# Antibody variants against a cyclophilin TM1367-like protein

The target is a cyclophilin TM1367-like domain-containing protein from Alphaproteobacteria, and the sequence here may cover just one domain of it. The site is built mostly from strands and neighboring loops, with a mix of aliphatic, aromatic, polar and charged side chains.

Target sequence: MQKKIKIEFLNNFIIVELDNTDTAKEIWDACPIKSVTNTWGKEIYFETGIKVVKEKSAKDIINLGEIAFWVEGSSIAIGFGATPISKVDEIRLVTKANIIGKTKSDLSILEVVNSGEIVIVDRIY

Starting antibody Fv: VH: EVQLVQSGAEVKKPGESLKISCKGSGYDVTKSSIGWVRQMPGKGLEWMGMIYFSFSVTYYSEKFKVQVTISADKSISTAYLQWSSLKASDTAMYYCARMIYRKGQTFDYWGQGTLVTVSS VL: DIVMTQTPLSLSVTPGQPASISCRSSQSLLDYPGPTKLHWYLQKPGQSPQLLIYEVSNRASGVPDRFSGSGSGTDFTLKISRVEAEDVGVYYCMQLRGGRATFGQGTKVEIK

All structures and outcomes here are computed predictions, and none has been tested experimentally. Residues labeled heavy or light belong to the binder, and numbering runs sequentially along each chain rather than following an antibody scheme. Each variant is compared with the working design, meaning the best one up to that point.

## Light Y32L

Light Tyr32, in CDR-L1, rests against target Trp70 and Val94. Replacing its ring with a branched aliphatic side chain has essentially no effect on predicted binding.

Leucine still touches target Trp70 but no longer reaches Val94, which suggests that neither the aromatic ring nor that contact is essential at this position. The working design keeps tyrosine.

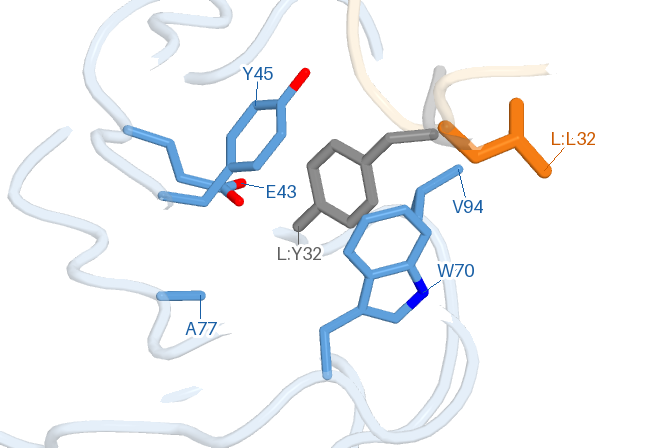
Light Y32L, with the old side chain in gray, the new one in orange, and target Glu43, Tyr45, Trp70, Ala77 and Val94 in blue. The close-ups each come from a single predicted structure, whose polar contacts are dashed; some don't hold up in repeat predictions, and the text doesn't count them.

## Light P33Y

Next door, light Pro33 sits against target Trp40 and Val94. With tyrosine in its place, the binder is predicted to bind the target less readily.

Tyrosine keeps those contacts and extends to target Glu43, Tyr45 and Trp70, hydrogen bonding to Glu43 and, through backbone, to Trp40. Elsewhere, light Asp31 gains a hydrogen bond to target Tyr45, and heavy Val57 meets target Lys34. These added contacts do not explain the decline. One possibility is that proline's constrained backbone holds the loop in a useful shape. Proline stays.

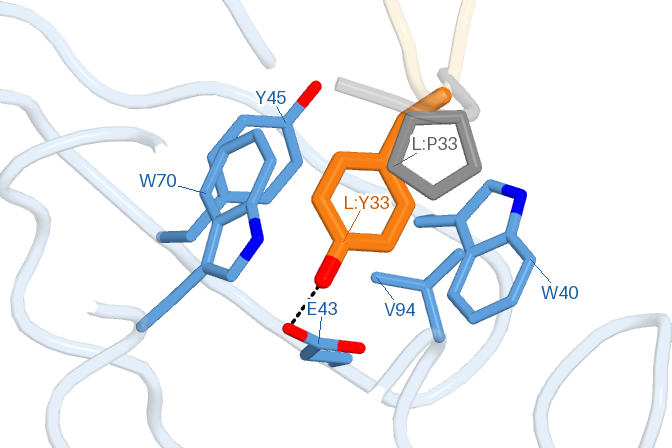
Light P33Y beside target Trp40, Glu43, Tyr45, Trp70 and Val94.

## Heavy F55Y

Heavy Phe55, in CDR-H2, lies across target Glu8, Ile118 and Ile120, and tyrosine adds only a hydroxyl to its ring. Judged against the working design, the replacement greatly diminishes predicted binding.

The variant cannot be placed reliably on the target, so its contacts are unknown. A plausible reason is that a polar ring tip is costly to bury beside the target isoleucines. Phenylalanine is retained.

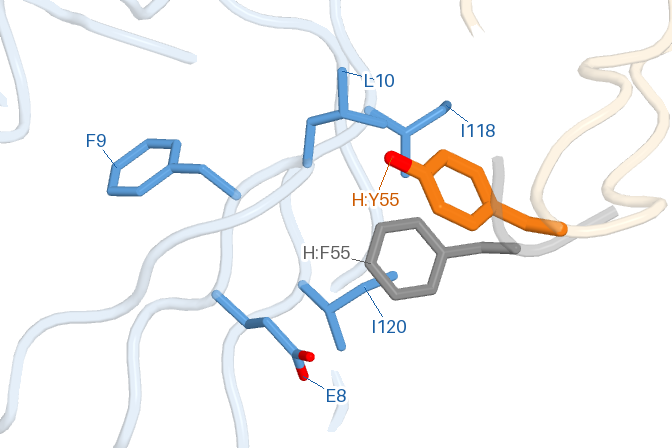
Heavy F55Y, laid onto the earlier design's pose, with target Glu8, Phe9, Leu10, Ile118 and Ile120.

## Light P33S

This variant exchanges light Pro33, the CDR-L1 contact with target Trp40 and Val94, for small, polar serine. Of the two designs, the working design is the better predicted binder by a wide margin.

No dependable binding arrangement emerges for the variant, and it is dropped. Serine gives up both proline's backbone restraint and its nonpolar surface, which may be why it fares worse than tyrosine does.

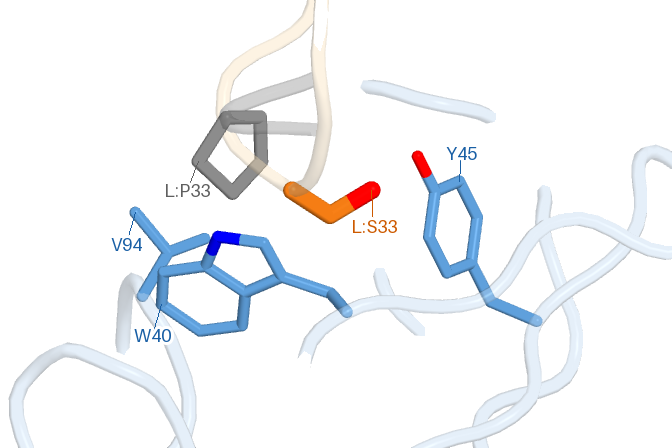
Light P33S, superimposed on the earlier design's pose, near target Trp40, Tyr45 and Val94.

## Light G98N

Light Gly98, in CDR-L3, makes no consistent contact with the target. The prediction for replacing it with asparagine is favorable.

Light Asn98 hydrogen bonds to target Ser35 and to the backbone of target Val36. A short amide can both donate and accept hydrogen bonds, so it probably helps by engaging polar groups on this strand that glycine cannot reach. Light G98N joins the working design.

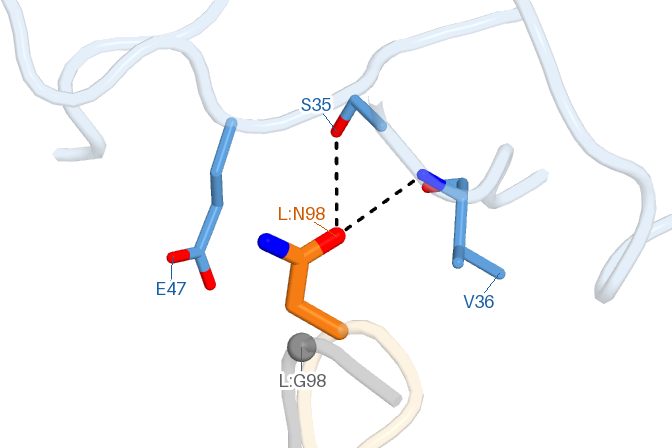
Light G98N with target Ser35, Val36 and Glu47.

## Heavy F55W

In the updated design, heavy Phe55 touches target Phe9 as well as Glu8, Ile118 and Ile120. Given the larger tryptophan here, the binder is expected to bind less readily.

The indole loses target Phe9 while keeping the other contacts. Taken with the tyrosine result, this suggests that the patch suits the size and wholly nonpolar ring of phenylalanine, which stays.

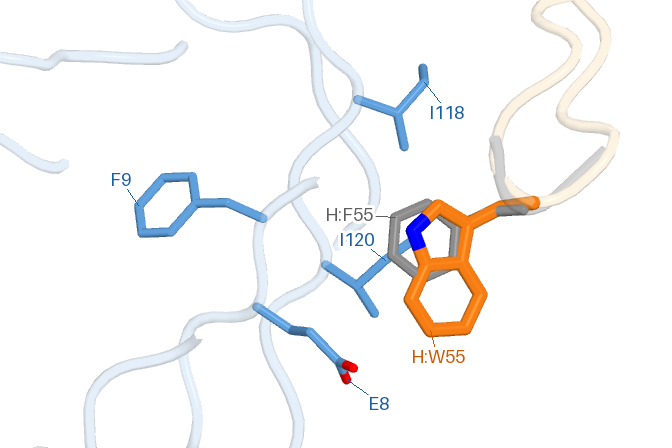
Heavy F55W against target Glu8, Phe9, Ile118 and Ile120.

## Heavy K31N and heavy Y59A

Heavy Lys31, in CDR-H1, leans on target Leu10, while heavy Tyr59, in CDR-H2, covers target Val36. They become asparagine and alanine, respectively. Relative to the working design, the pair sharply reduces predicted binding.

The modelled complex is too uncertain to read contacts from. Both replacements shorten side chains that meet hydrophobic target residues, so lost packing is a reasonable guess, but their effects cannot be separated. Neither is carried forward.

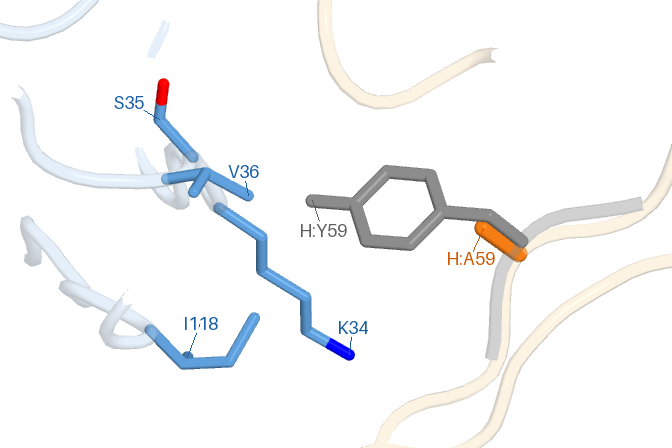
Heavy Y59A, laid onto the earlier design's pose, with target Lys34, Ser35, Val36 and Ile118.

## Heavy R102G

Heavy Arg102, in CDR-H3, has no stable partner on the target, and glycine removes its side chain altogether. Between the working design and this variant, the better predicted binder is the variant.

Heavy Gly102 forms a backbone-to-backbone hydrogen bond with target Ser115. Glycine's small size and conformational freedom probably let the loop settle close enough for the main chains to pair. Heavy R102G is carried forward alongside light G98N.

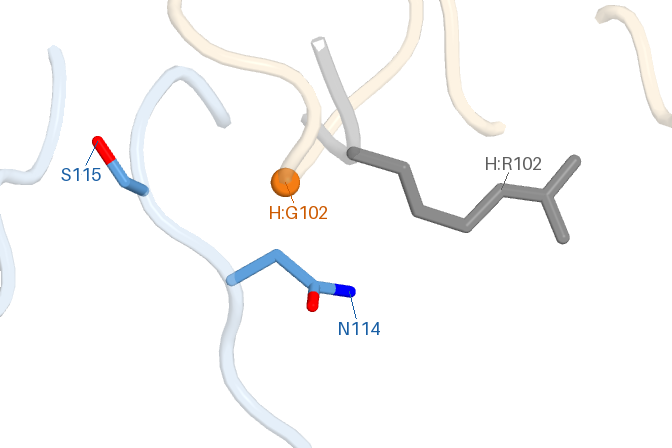
Heavy R102G next to target Asn114 and Ser115.

## Heavy S54W and light P33V

Heavy Ser54, in CDR-H2, only grazes target Leu10 and Ile118, whereas light Pro33 now nestles among target Trp40, Tyr45, Trp70 and Val94. Putting tryptophan at the first position and valine at the second is predicted to be unfavorable.

Heavy Trp54 lies against target Leu10 and hydrogen bonds to its backbone. Light Val33 keeps proline's partners except target Trp70. Light Asp31 also gains packing and a hydrogen bond with target Tyr45, while heavy Tyr101 loses target Asn114. A cost for removing proline would fit the other light Pro33 variants, but the tryptophan's own effect is unknown. The working design is unchanged.

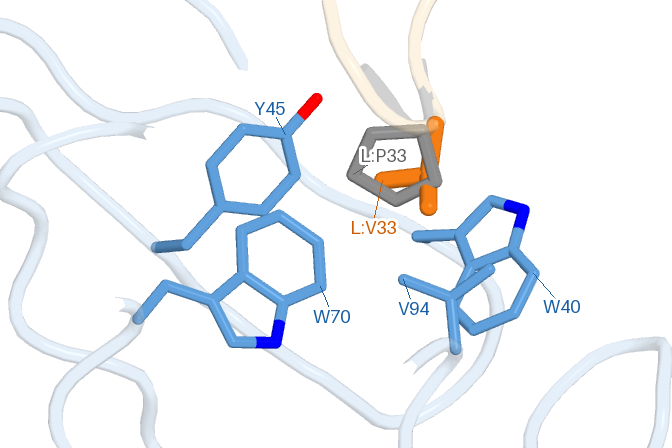
Light P33V among target Trp40, Tyr45, Trp70 and Val94.

## Heavy Y101R and light Y32R

Heavy Tyr101, in CDR-H3, contacts target Asn114, Gly116 and Glu117, and light Tyr32 now rests on target Trp70. With arginine at both positions, the binder is predicted to bind more readily.

Heavy Arg101 forms a salt bridge with target Glu117 and still touches Asn114, though not Gly116. Light Arg32 keeps target Trp70 and adds a salt bridge to Glu47. Nearby, heavy Gln105 trades its hydrogen bond to target Ser115 for one to the Gly116 backbone, while gaining packing against Ser115. A backbone hydrogen bond to target Tyr45 shifts from light Gly34 to light Pro33.

Charge complementarity is the likely benefit, since arginine can reach a carboxylate while still packing along its length. Neither replacement can be credited alone, and both enter the working design.

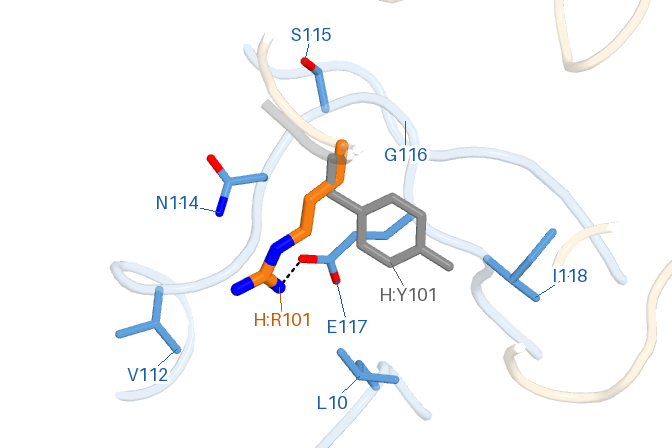
Heavy Y101R with nearby target residues, including Asn114, Ser115, Gly116 and Glu117.

## Heavy Q105Y

Heavy Gln105, in CDR-H3, fits against target Ser115 and Gly116 and hydrogen bonds to the latter's backbone. Compared with the working design, tyrosine here confers much weaker predicted binding.

The variant has no trustworthy placement on the target. A rigid, bulky ring probably cannot reproduce the close approach and hydrogen bonding of a flexible amide. Glutamine remains.

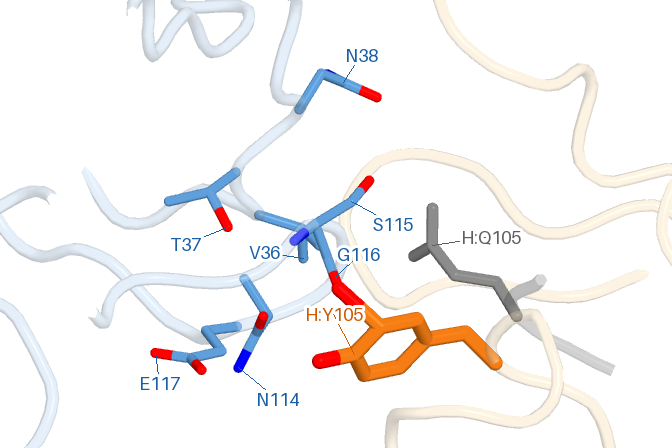
Heavy Q105Y near target Val36 to Asn38 and Asn114 to Glu117.

## Heavy G102A and heavy Q105R

Heavy Gly102 pairs with the backbone of target Ser115, and heavy Gln105 bonds to that of target Gly116. This variant makes them alanine and arginine, respectively. Of the two designs, the predictions strongly prefer the working design.

The binding geometry is again unresolved. Alanine may restrict the loop's conformation, and arginine may be too long for the space the amide occupies. Either or both could be responsible, and neither is kept.

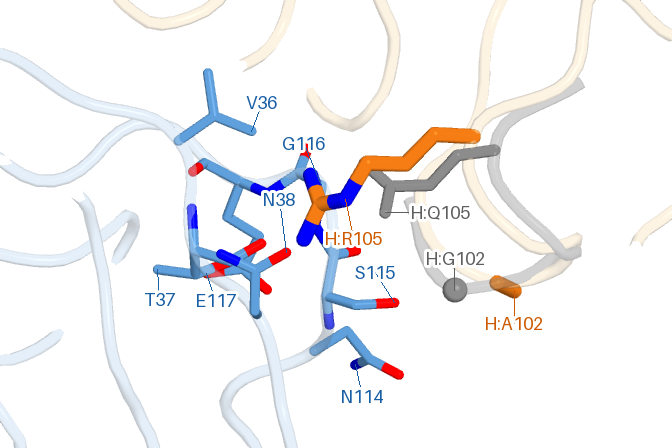
Heavy G102A and Q105R, overlaid on the earlier design's pose, near target Val36 to Asn38 and Asn114 to Glu117.

## Heavy V57F

Heavy Val57, in CDR-H2, touches target Ile118. Enlarging it to phenylalanine is computed to be strongly unfavorable.

The ring keeps target Ile118 and also reaches Lys34, so the contacts alone do not account for the drop. It may crowd heavy Tyr52 and Phe55, which gather around the same target isoleucine. Valine stays.

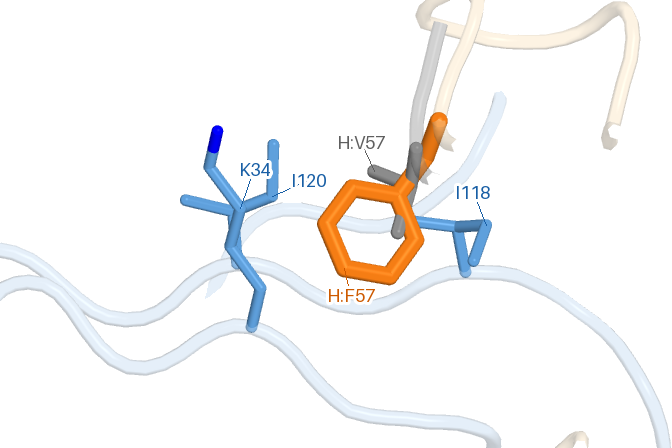
Heavy V57F beside target Lys34, Ile118 and Ile120.

## Heavy F55Y and light D31Y

Heavy Phe55 sits on target Glu8, Phe9, Ile118 and Ile120, while light Asp31, in CDR-L1, just brushes target Trp70. With tyrosine at both positions, the binder is expected to bind far less readily.

Heavy Tyr55 hydrogen bonds to target Glu8 but loses Phe9. Light Tyr31 hydrogen bonds to target Asn38 and lies against Asn38, Tyr45, Glu47 and Trp70. Light Arg97 now touches target Glu47, while light Arg32 loses both its packing and its salt bridge there. Heavy Gln105 also loses its bond to the target Gly116 backbone.

The new contacts may be displacing more useful ones. Heavy F55Y fares badly alone in the starting design, making it a suspect, but light D31Y is never tested separately. Neither is adopted.

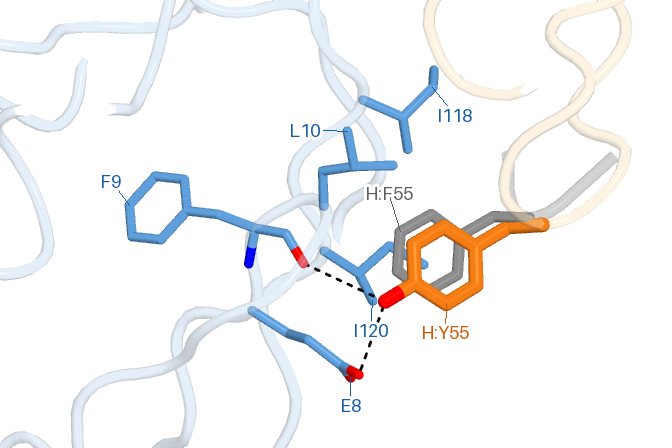
Heavy F55Y with target Glu8, Phe9, Leu10, Ile118 and Ile120.

## The final design

The best design overall carries light G98N, heavy R102G, heavy Y101R and light Y32R. It is predicted to bind far better than the start, and its interface is modelled with confidence.

Final sequence: VH: EVQLVQSGAEVKKPGESLKISCKGSGYDVTKSSIGWVRQMPGKGLEWMGMIYFSFSVTYYSEKFKVQVTISADKSISTAYLQWSSLKASDTAMYYCARMIRGKGQTFDYWGQGTLVTVSS VL: DIVMTQTPLSLSVTPGQPASISCRSSQSLLDRPGPTKLHWYLQKPGQSPQLLIYEVSNRASGVPDRFSGSGSGTDFTLKISRVEAEDVGVYYCMQLRNGRATFGQGTKVEIK

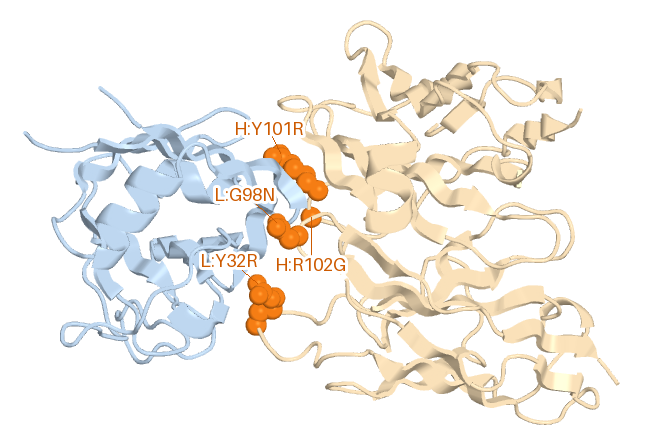
The whole final complex, with the target in pale blue, the binder in pale orange and side chains that differ from the start as orange spheres.

## What this target wants from a binder

The predictions favor closely fitted nonpolar packing. Heavy Tyr52, Phe55, Val57 and Tyr59 cover the target surface around Val36, Ile118 and Ile120, with phenylalanine preferred at heavy 55 and compact valine at heavy 57. Against target Trp40, Tyr45, Trp70 and Val94, proline is the best residue tried at light 33.

Around that packing, they favor matched polar partners. Arginines at heavy 101 and light 32, tested only together, pair with target Glu117 and Glu47. Glycine at heavy 102 and glutamine at heavy 105 engage the backbone of target Ser115 and Gly116. Asparagine at light 98 bonds to target Ser35 and Val36, and light Lys37 to target Asn38.

The predictions argue against extra bulk at heavy 55, 57 or 105, a ring hydroxyl at heavy 55, replacing light Pro33, or trimming heavy Lys31 and Tyr59 together. Several variants gain contacts yet fare worse, so favor additions that preserve the existing packing, salt bridges and likely loop shapes.